Side-chain edits in a nanobody against a bacterial four-helix bundle protein

The target is a four-helix bundle protein from bacteria, and the sequence used here may be one domain of a larger protein. The site is a largely helical surface where charged side chains lie among small and nonpolar ones. The binder is a 122-residue nanobody (VHH) with three binding loops, CDR1, CDR2 and CDR3. Residues are numbered sequentially along each chain, not by an antibody convention.

Target sequence: MHLDSAKDLYQSIKQTRWTSLKDDLVRSAVRYARLRTDWALATPDQRLEMDRERSRAHTAFIDCCNILSRNMGKAGEDNSWRMKLGDDRKDLGDFACYLHCLLGILSR

Starting nanobody sequence: QVQLQESGGGLVQAGGSLRLSCAKSGRGFSVMGMGWFRQAPGKEREFVAAIRWFDGSTNYADSVKGRFTILRDKGMNTAYLQMNSLEPEDTAVYYCAAFLRNEDTGRFRRFWGQGTQVTVSS

Modelled complex:
Amino acid sequence: MHLDSAKDLYQSIKQTRWTSLKDDLVRSAVRYARLRTDWALATPDQRLEMDRERSRAHTAFIDCCNILSRNMGKAGEDNSWRMKLGDDRKDLGDFACYLHCLLGILSR
Amino acid sequence: QVQLQESGGGLVQAGGSLRLSCAKSGRGFSVMGMGWFRQAPGKEREFVAAIRWFDGSTNYADSVKGRFTILRDKGMNTAYLQMNSLEPEDTAVYYCAAFLRNEDTGRFRRFWGQGTQVTVSS
Repeated sequence: MHLDSAKDLYQSIKQTRWTSLKDDLVRSAVRYARLRTDWALATPDQRLEMDRERSRAHTAFIDCCNILSRNMGKAGEDNSWRMKLGDDRKDLGDFACYLHCLLGILSR
Repeated sequence: QVQLQESGGGLVQAGGSLRLSCAKSGRGFSVMGMGWFRQAPGKEREFVAAIRWFDGSTNYADSVKGRFTILRDKGMNTAYLQMNSLEPEDTAVYYCAAFLRNEDTGRFRRFWGQGTQVTVSS
């Protein structure tokens, strides 16, 4: 997924009235992004041990995407971002990492 | 063109200390995390330590817990590995690794440093 696509997807979510669901999405994105970082900085044996937890984080993130999208649709908000995001594992992971980079600027 | 510039290796007596540095240079990439691996002659490369960039949380191999500390300076895009109470078994080439985002493509990829030798003598 190109950076421009991830930016466009976030712009669709940015001003949703469903702030609690957006917070849940961001929290799941941070968890998934942290595991992708751990996986990238791991040996092959460590990666095998992480696969179940990484799959759970992926599933949790996609569930949060679906819940937010459904509620945005019910409220008449534009939820087309969800179909554009799709279900490809690499695209979902990169979007989670993008959200983490964008919204995770905290400690000093 | 991203580079990971490693420094701080050398020869030290058992019980001594060294500090390794790994600085990311080059435009167009942002850091998600950094870590170190090491490889002794005839052995497979093994994980040493890693730090997640935004919250500073860390992971360590059991063999180095309590002796090694990984730190980061976000402004300098640099990680440090403080190695205390060094033992001859810590002798290895230490490789920095970084998980980076390509700002143009949005893809995330791991990069390796060139490695630095650490030798711990009896």

In the starting model, CDR1 lies against target Cys97 and Cys101, and CDR2 spans target Arg34, Asp38, Leu41, His100 and Cys101. CDR3 reaches from target Thr37 and Ala40 to Lys90, Asp91, Asp94 and Cys97, while the framework covers target residues 41 to 43 and Gln46. All structures and effects on binding are predictions, not measurements, and may be mistaken. Each variant is made from, and compared with, the working design, which is the best design so far and initially the starting nanobody.

(1) Changing arginine 110 to threonine in CDR3 is strongly disfavored by the calculation. The arginine donates a hydrogen bond to the backbone of target Ala40, despite lying near the like-charged target Arg47. With threonine, no reliable binding pose emerges. The short side chain probably cannot reach that backbone, and any relief of charge repulsion does not appear to compensate. Arginine is retained.

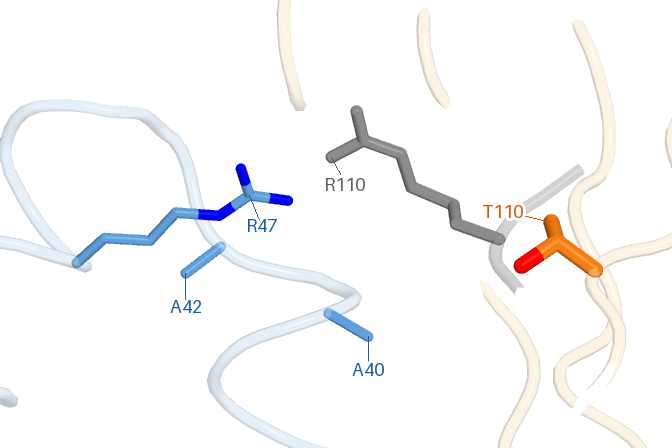
Arginine 110 to threonine near target Ala40, Ala42 and Arg47, with the old side chain in gray, the new one in orange and target residues in blue. Throughout, dashed lines are the polar contacts of just the one model drawn; a bond that most other predictions lack is treated as absent in the text.

(2) The CDR2 edit arginine 52 to lysine is also strongly disfavored. The arginine forms a salt bridge with target Asp38 and rests against target Arg34, whereas the lysine variant cannot be placed on the target with confidence. Since lysine keeps the positive charge, the site may depend on arginine's longer reach and flat guanidinium group, which can donate several hydrogen bonds and stack against another arginine. The edit is dropped.

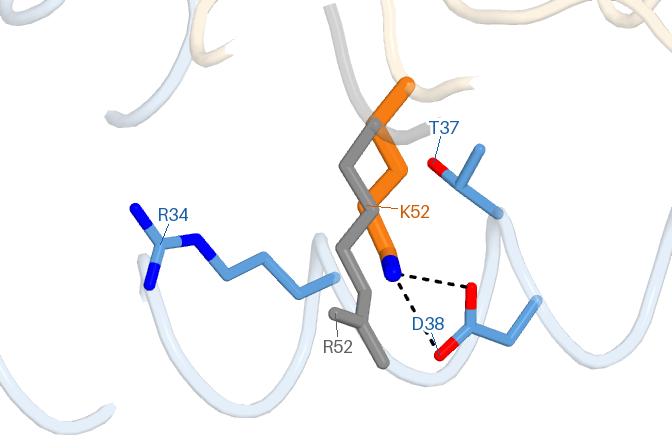
Arginine 52 to lysine, shown with target Arg34, Thr37 and Asp38.

(3) Glycine 33 to alanine, in CDR1, is heavily disfavored by the calculation. The glycine only grazes target Thr37 and Leu41, yet adding one methyl group leaves the complex without a dependable pose. There may be no room for a side chain here, or the loop may need a backbone shape that glycine adopts more easily. The working design is unchanged.

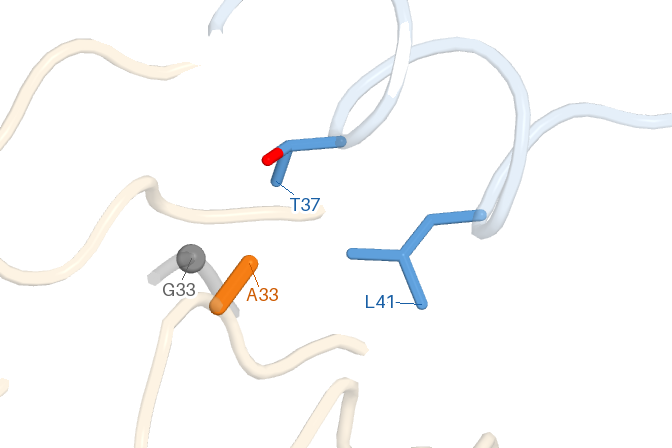
Glycine 33 to alanine beside target Thr37 and Leu41.

(4) The calculation favors aspartate 55 to glutamate in CDR2. The aspartate already forms a salt bridge with target Arg34, and the glutamate keeps that bridge while also packing against the arginine. Its extra methylene group plausibly lets it lie along its partner, adding contact without giving up the charge pair. This variant becomes the working design.

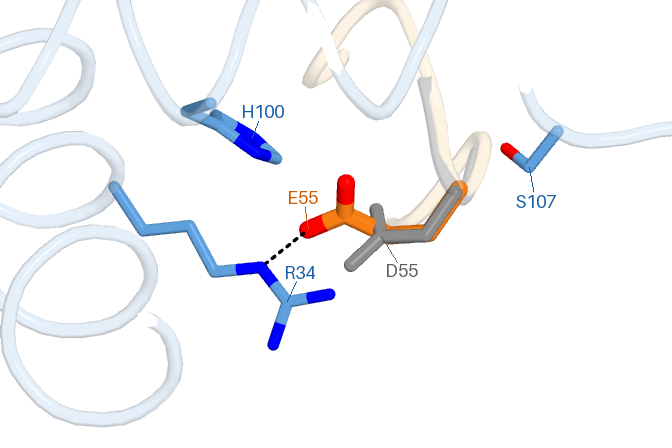
Aspartate 55 to glutamate, with target Arg34, His100 and Ser107.

(5) Glycine 33 to alanine, now made alongside binder Glu55, is again strongly disfavored. This time a pose is available, and the alanine has only the same faint contact with target Thr37 and Leu41 that glycine had. The differences lie elsewhere. Binder Arg110 gains packing on target Leu41, but in CDR2, Ala50 loses target Leu41, Phe54 loses target His100, and Glu55 no longer packs on target Arg34. The methyl group therefore seems to disturb the seating of the neighboring loop while contributing little itself. Glycine stays.

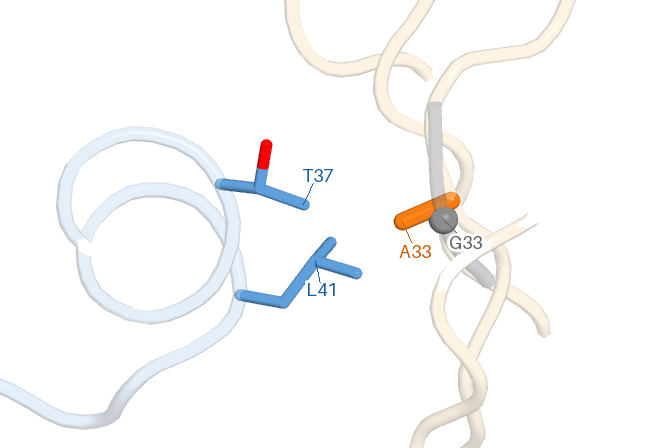
Glycine 33 to alanine in the Glu55 background, with target Thr37 and Leu41.

(6) Replacing phenylalanine 99 with threonine in CDR3 is disfavored by a wide margin. In the working design the ring covers target Arg36, Thr37 and Ala40, and without it the calculation settles on no convincing pose. A broad aromatic group suits a helix surface bearing small side chains, and the smaller, more polar threonine probably leaves this patch unfilled. Phenylalanine is kept.

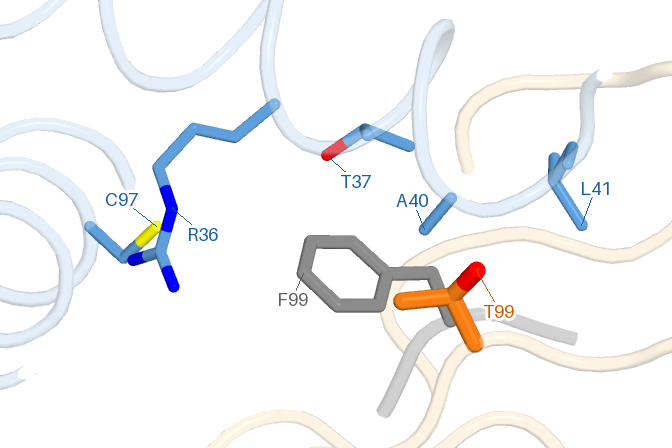
Phenylalanine 99 to threonine among target Arg36, Thr37, Ala40, Leu41 and Cys97.

(7) Arginine 52 to tryptophan is clearly disfavored. The nanobody adopts a different pose, in which the tryptophan hydrogen-bonds to target Asn79 and packs against target Asn79, Arg82 and Met83. These contacts replace the arginine's interactions with target Arg34 and Asp38. Taken with the lysine variant, this suggests that neither charge alone nor a flat side chain alone holds the original pose, and that arginine suits the position by offering both. The edit is not carried forward.

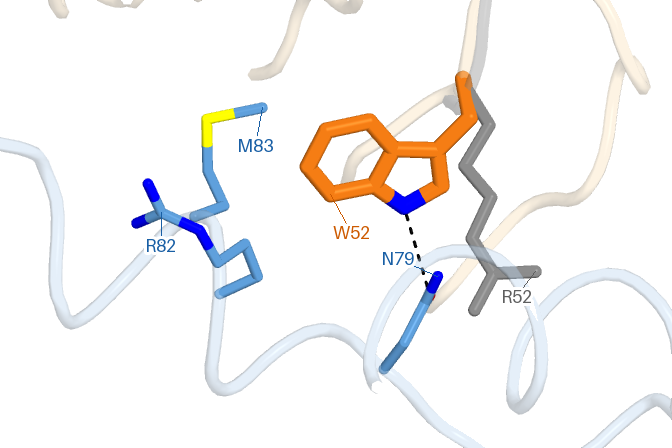
Arginine 52 to tryptophan in superposed models, with target Asn79, Arg82 and Met83.

(8) The calculation strongly disfavors arginine 110 to leucine. The leucine packs on target Ala40 and Leu41 and removes a positive charge from the vicinity of target Arg47, but its side chain cannot form the hydrogen bond to the Ala40 backbone. Both replacements at this position are thus consistent with a need for a long hydrogen-bond donor, for which nonpolar contact is a poor substitute. Arginine remains in place.

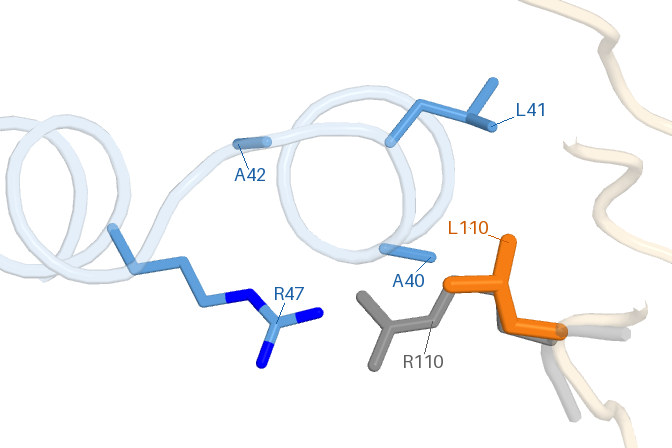
Arginine 110 to leucine, shown with target Ala40, Leu41, Ala42 and Arg47.

(9) Serine 30 to glutamine, in CDR1, is neither favored nor disfavored. The serine makes marginal contact with target Cys101, and the longer glutamine packs against it. The added contact brings no predicted benefit, perhaps because it is offset by the cost of restraining a flexible polar side chain. The working design keeps serine.

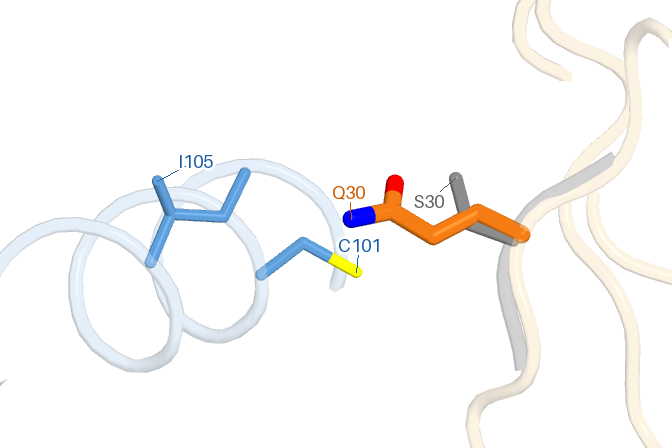
Serine 30 to glutamine near target Cys101 and Ile105.

(10) The calculation is essentially indifferent to glutamate 103 to tyrosine in CDR3. The glutamate just brushes target Leu3, and the tyrosine makes no consistent contact with the target. That such different side chains fare alike suggests that this position lies outside the main interface. The edit is not adopted.

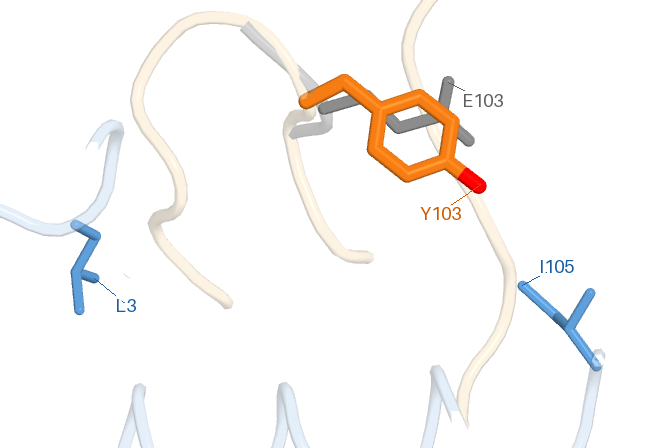
Glutamate 103 to tyrosine, with target Leu3 and Ile105.

(11) Phenylalanine 54 to lysine, in CDR2, is sharply disfavored. The ring in the working design rests on target His100, Cys101 and Gly104, while the lysine variant has no well-defined pose. A glycine in a helix leaves a shallow hollow that a flat nonpolar group can cover, and a flexible, charged side chain is probably a poor match for it. Phenylalanine is retained.

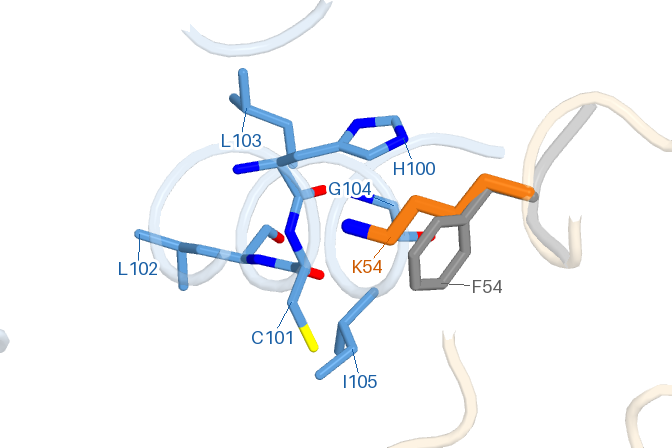
Phenylalanine 54 to lysine in superposed models, with target residues His100 to Ile105.

(12) Phenylalanine 54 to serine is likewise strongly disfavored by the calculation. The serine holds no stable contact with the patch that the ring covered. In addition, binder Met32 loses its packing on target Cys97, and binder Glu55 its packing on target Arg34. Because serine is uncharged, the loss of the ring seems sufficient to harm the modelled interface, including the contacts of nearby residues. The working design stands.

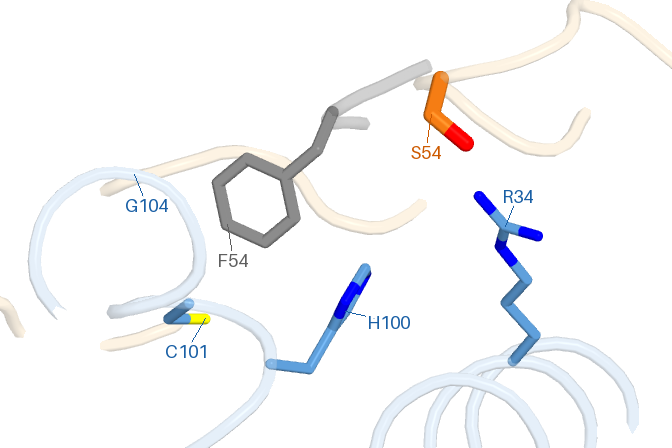
Phenylalanine 54 to serine, shown with target Arg34, His100, Cys101 and Gly104.

(13) Changing aspartate 104 to leucine in CDR3 is favored by the calculation. The aspartate lies in glancing contact with target His2 and Leu3, and the leucine is similarly remote from target His2 and Asp4. These contacts do not explain the gain. Removing a negative charge near target Asp4 or altering the loop's preferred shape could contribute, but neither is established. Leu104 joins Glu55 in the working design.

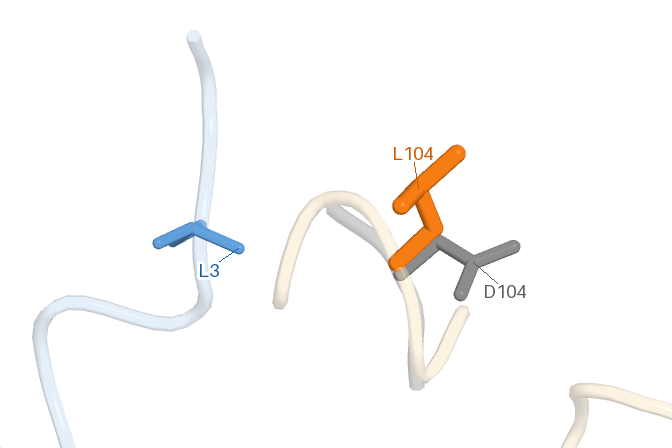
Aspartate 104 to leucine near target Leu3.

(14) Glycine 106 to asparagine, also in CDR3, is favored. The glycine scarcely meets target Asp94, whereas the asparagine packs against target Ala6 and Tyr98. Elsewhere in the loop, binder Phe99 gains contact with target Cys97 and binder Arg101 with target Cys101, although binder Met32 in CDR1 loses a contact with target Thr37. The compact, neutral amide appears to fill available space and help settle CDR3 against the helix. The edit is carried forward.

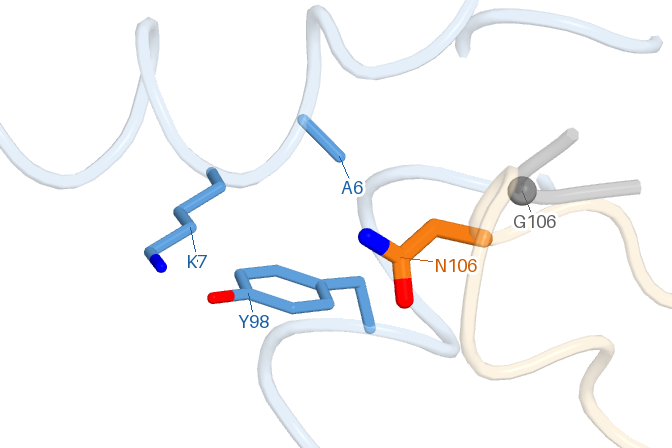
Glycine 106 to asparagine, with target Ala6, Lys7 and Tyr98.

(15) Asparagine 106 to lysine is strongly disfavored by the calculation. The lysine packs on target Leu3 instead of Ala6 and Tyr98. Binder Phe99 also loses target Arg36 and Cys97, and binder Arg101 loses target Tyr98. A long, positively charged side chain apparently does not fit where asparagine sits and shifts the loop, though the effects of length and charge cannot be separated here. Asparagine is kept.

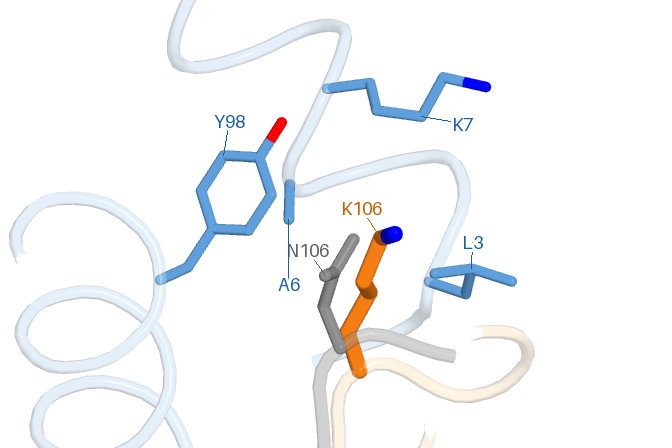
Asparagine 106 to lysine among target Leu3, Ala6, Lys7 and Tyr98.

(16) The calculation plainly disfavors phenylalanine 54 to threonine. The threonine keeps contact with target His100 but not with Cys101 or Gly104. Binder Met32 and Phe99 both lose target Cys97, and binder Glu55 loses its packing on target Arg34. The penalty is milder than for serine or lysine, possibly because threonine's methyl group preserves some packing, although those variants were made from an earlier working design. All three results point to a preference for a broad nonpolar side chain, and phenylalanine stays.

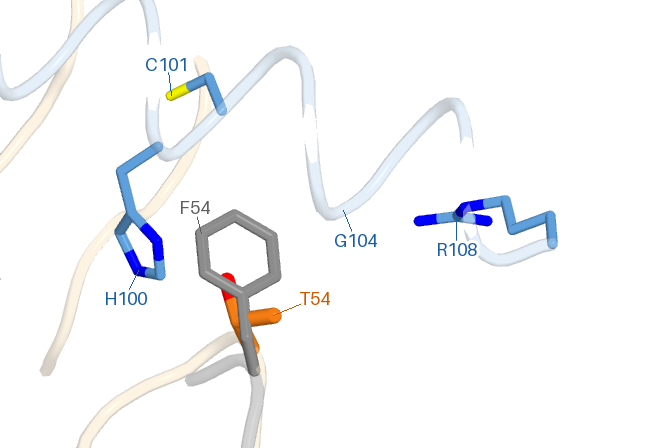
Phenylalanine 54 to threonine, with target His100, Cys101, Gly104 and Arg108.

The best design overall is variant 14, which carries aspartate 55 to glutamate, aspartate 104 to leucine and glycine 106 to asparagine. The calculation strongly favors it over the starting nanobody and models its interface with confidence.

Final nanobody sequence: QVQLQESGGGLVQAGGSLRLSCAKSGRGFSVMGMGWFRQAPGKEREFVAAIRWFEGSTNYADSVKGRFTILRDKGMNTAYLQMNSLEPEDTAVYYCAAFLRNELTNRFRRFWGQGTQVTVSS

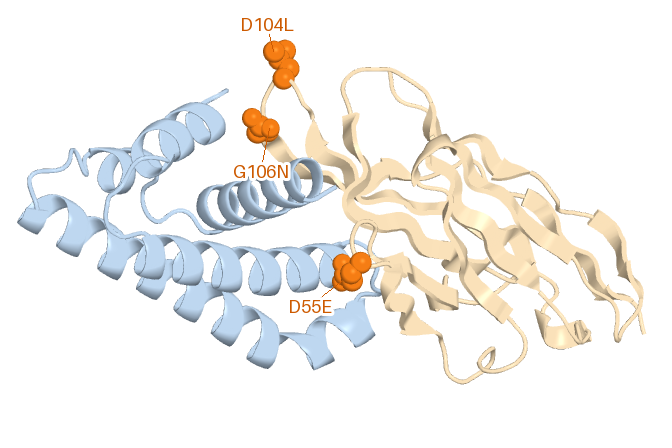
The whole final complex, with the target in pale blue, the nanobody in pale orange and side chains that differ from the start as orange spheres.

Against this target, the predictions favor aromatic rings on two helical patches: binder Phe54 over target His100, Cys101 and Gly104, and binder Phe99 over target Arg36, Thr37, Ala40 and Cys97. They also favor polar side chains with sufficient reach, namely binder Arg52 paired with target Asp38, binder Glu55 along target Arg34, and binder Arg110 bonded to the backbone of target Ala40. Binder position 33 is best left as glycine, while position 106 benefits from a compact, neutral asparagine against target Ala6 and Tyr98. Leucine is preferred to aspartate at binder position 104 for reasons that remain unclear, and the edits at positions 30 and 103 make little difference. Binder Met32, Phe37, Phe47, Ala50, Arg101 and Phe108 add packing, and binder Arg107 forms salt bridges with target Asp91 and Asp94, but these positions are untested. The predictions argue against exchanging either edited phenylalanine for a small or polar residue, replacing Arg52 or Arg110 merely because a like charge is nearby, placing lysine at position 52, 54 or 106, and adding even a methyl group at position 33.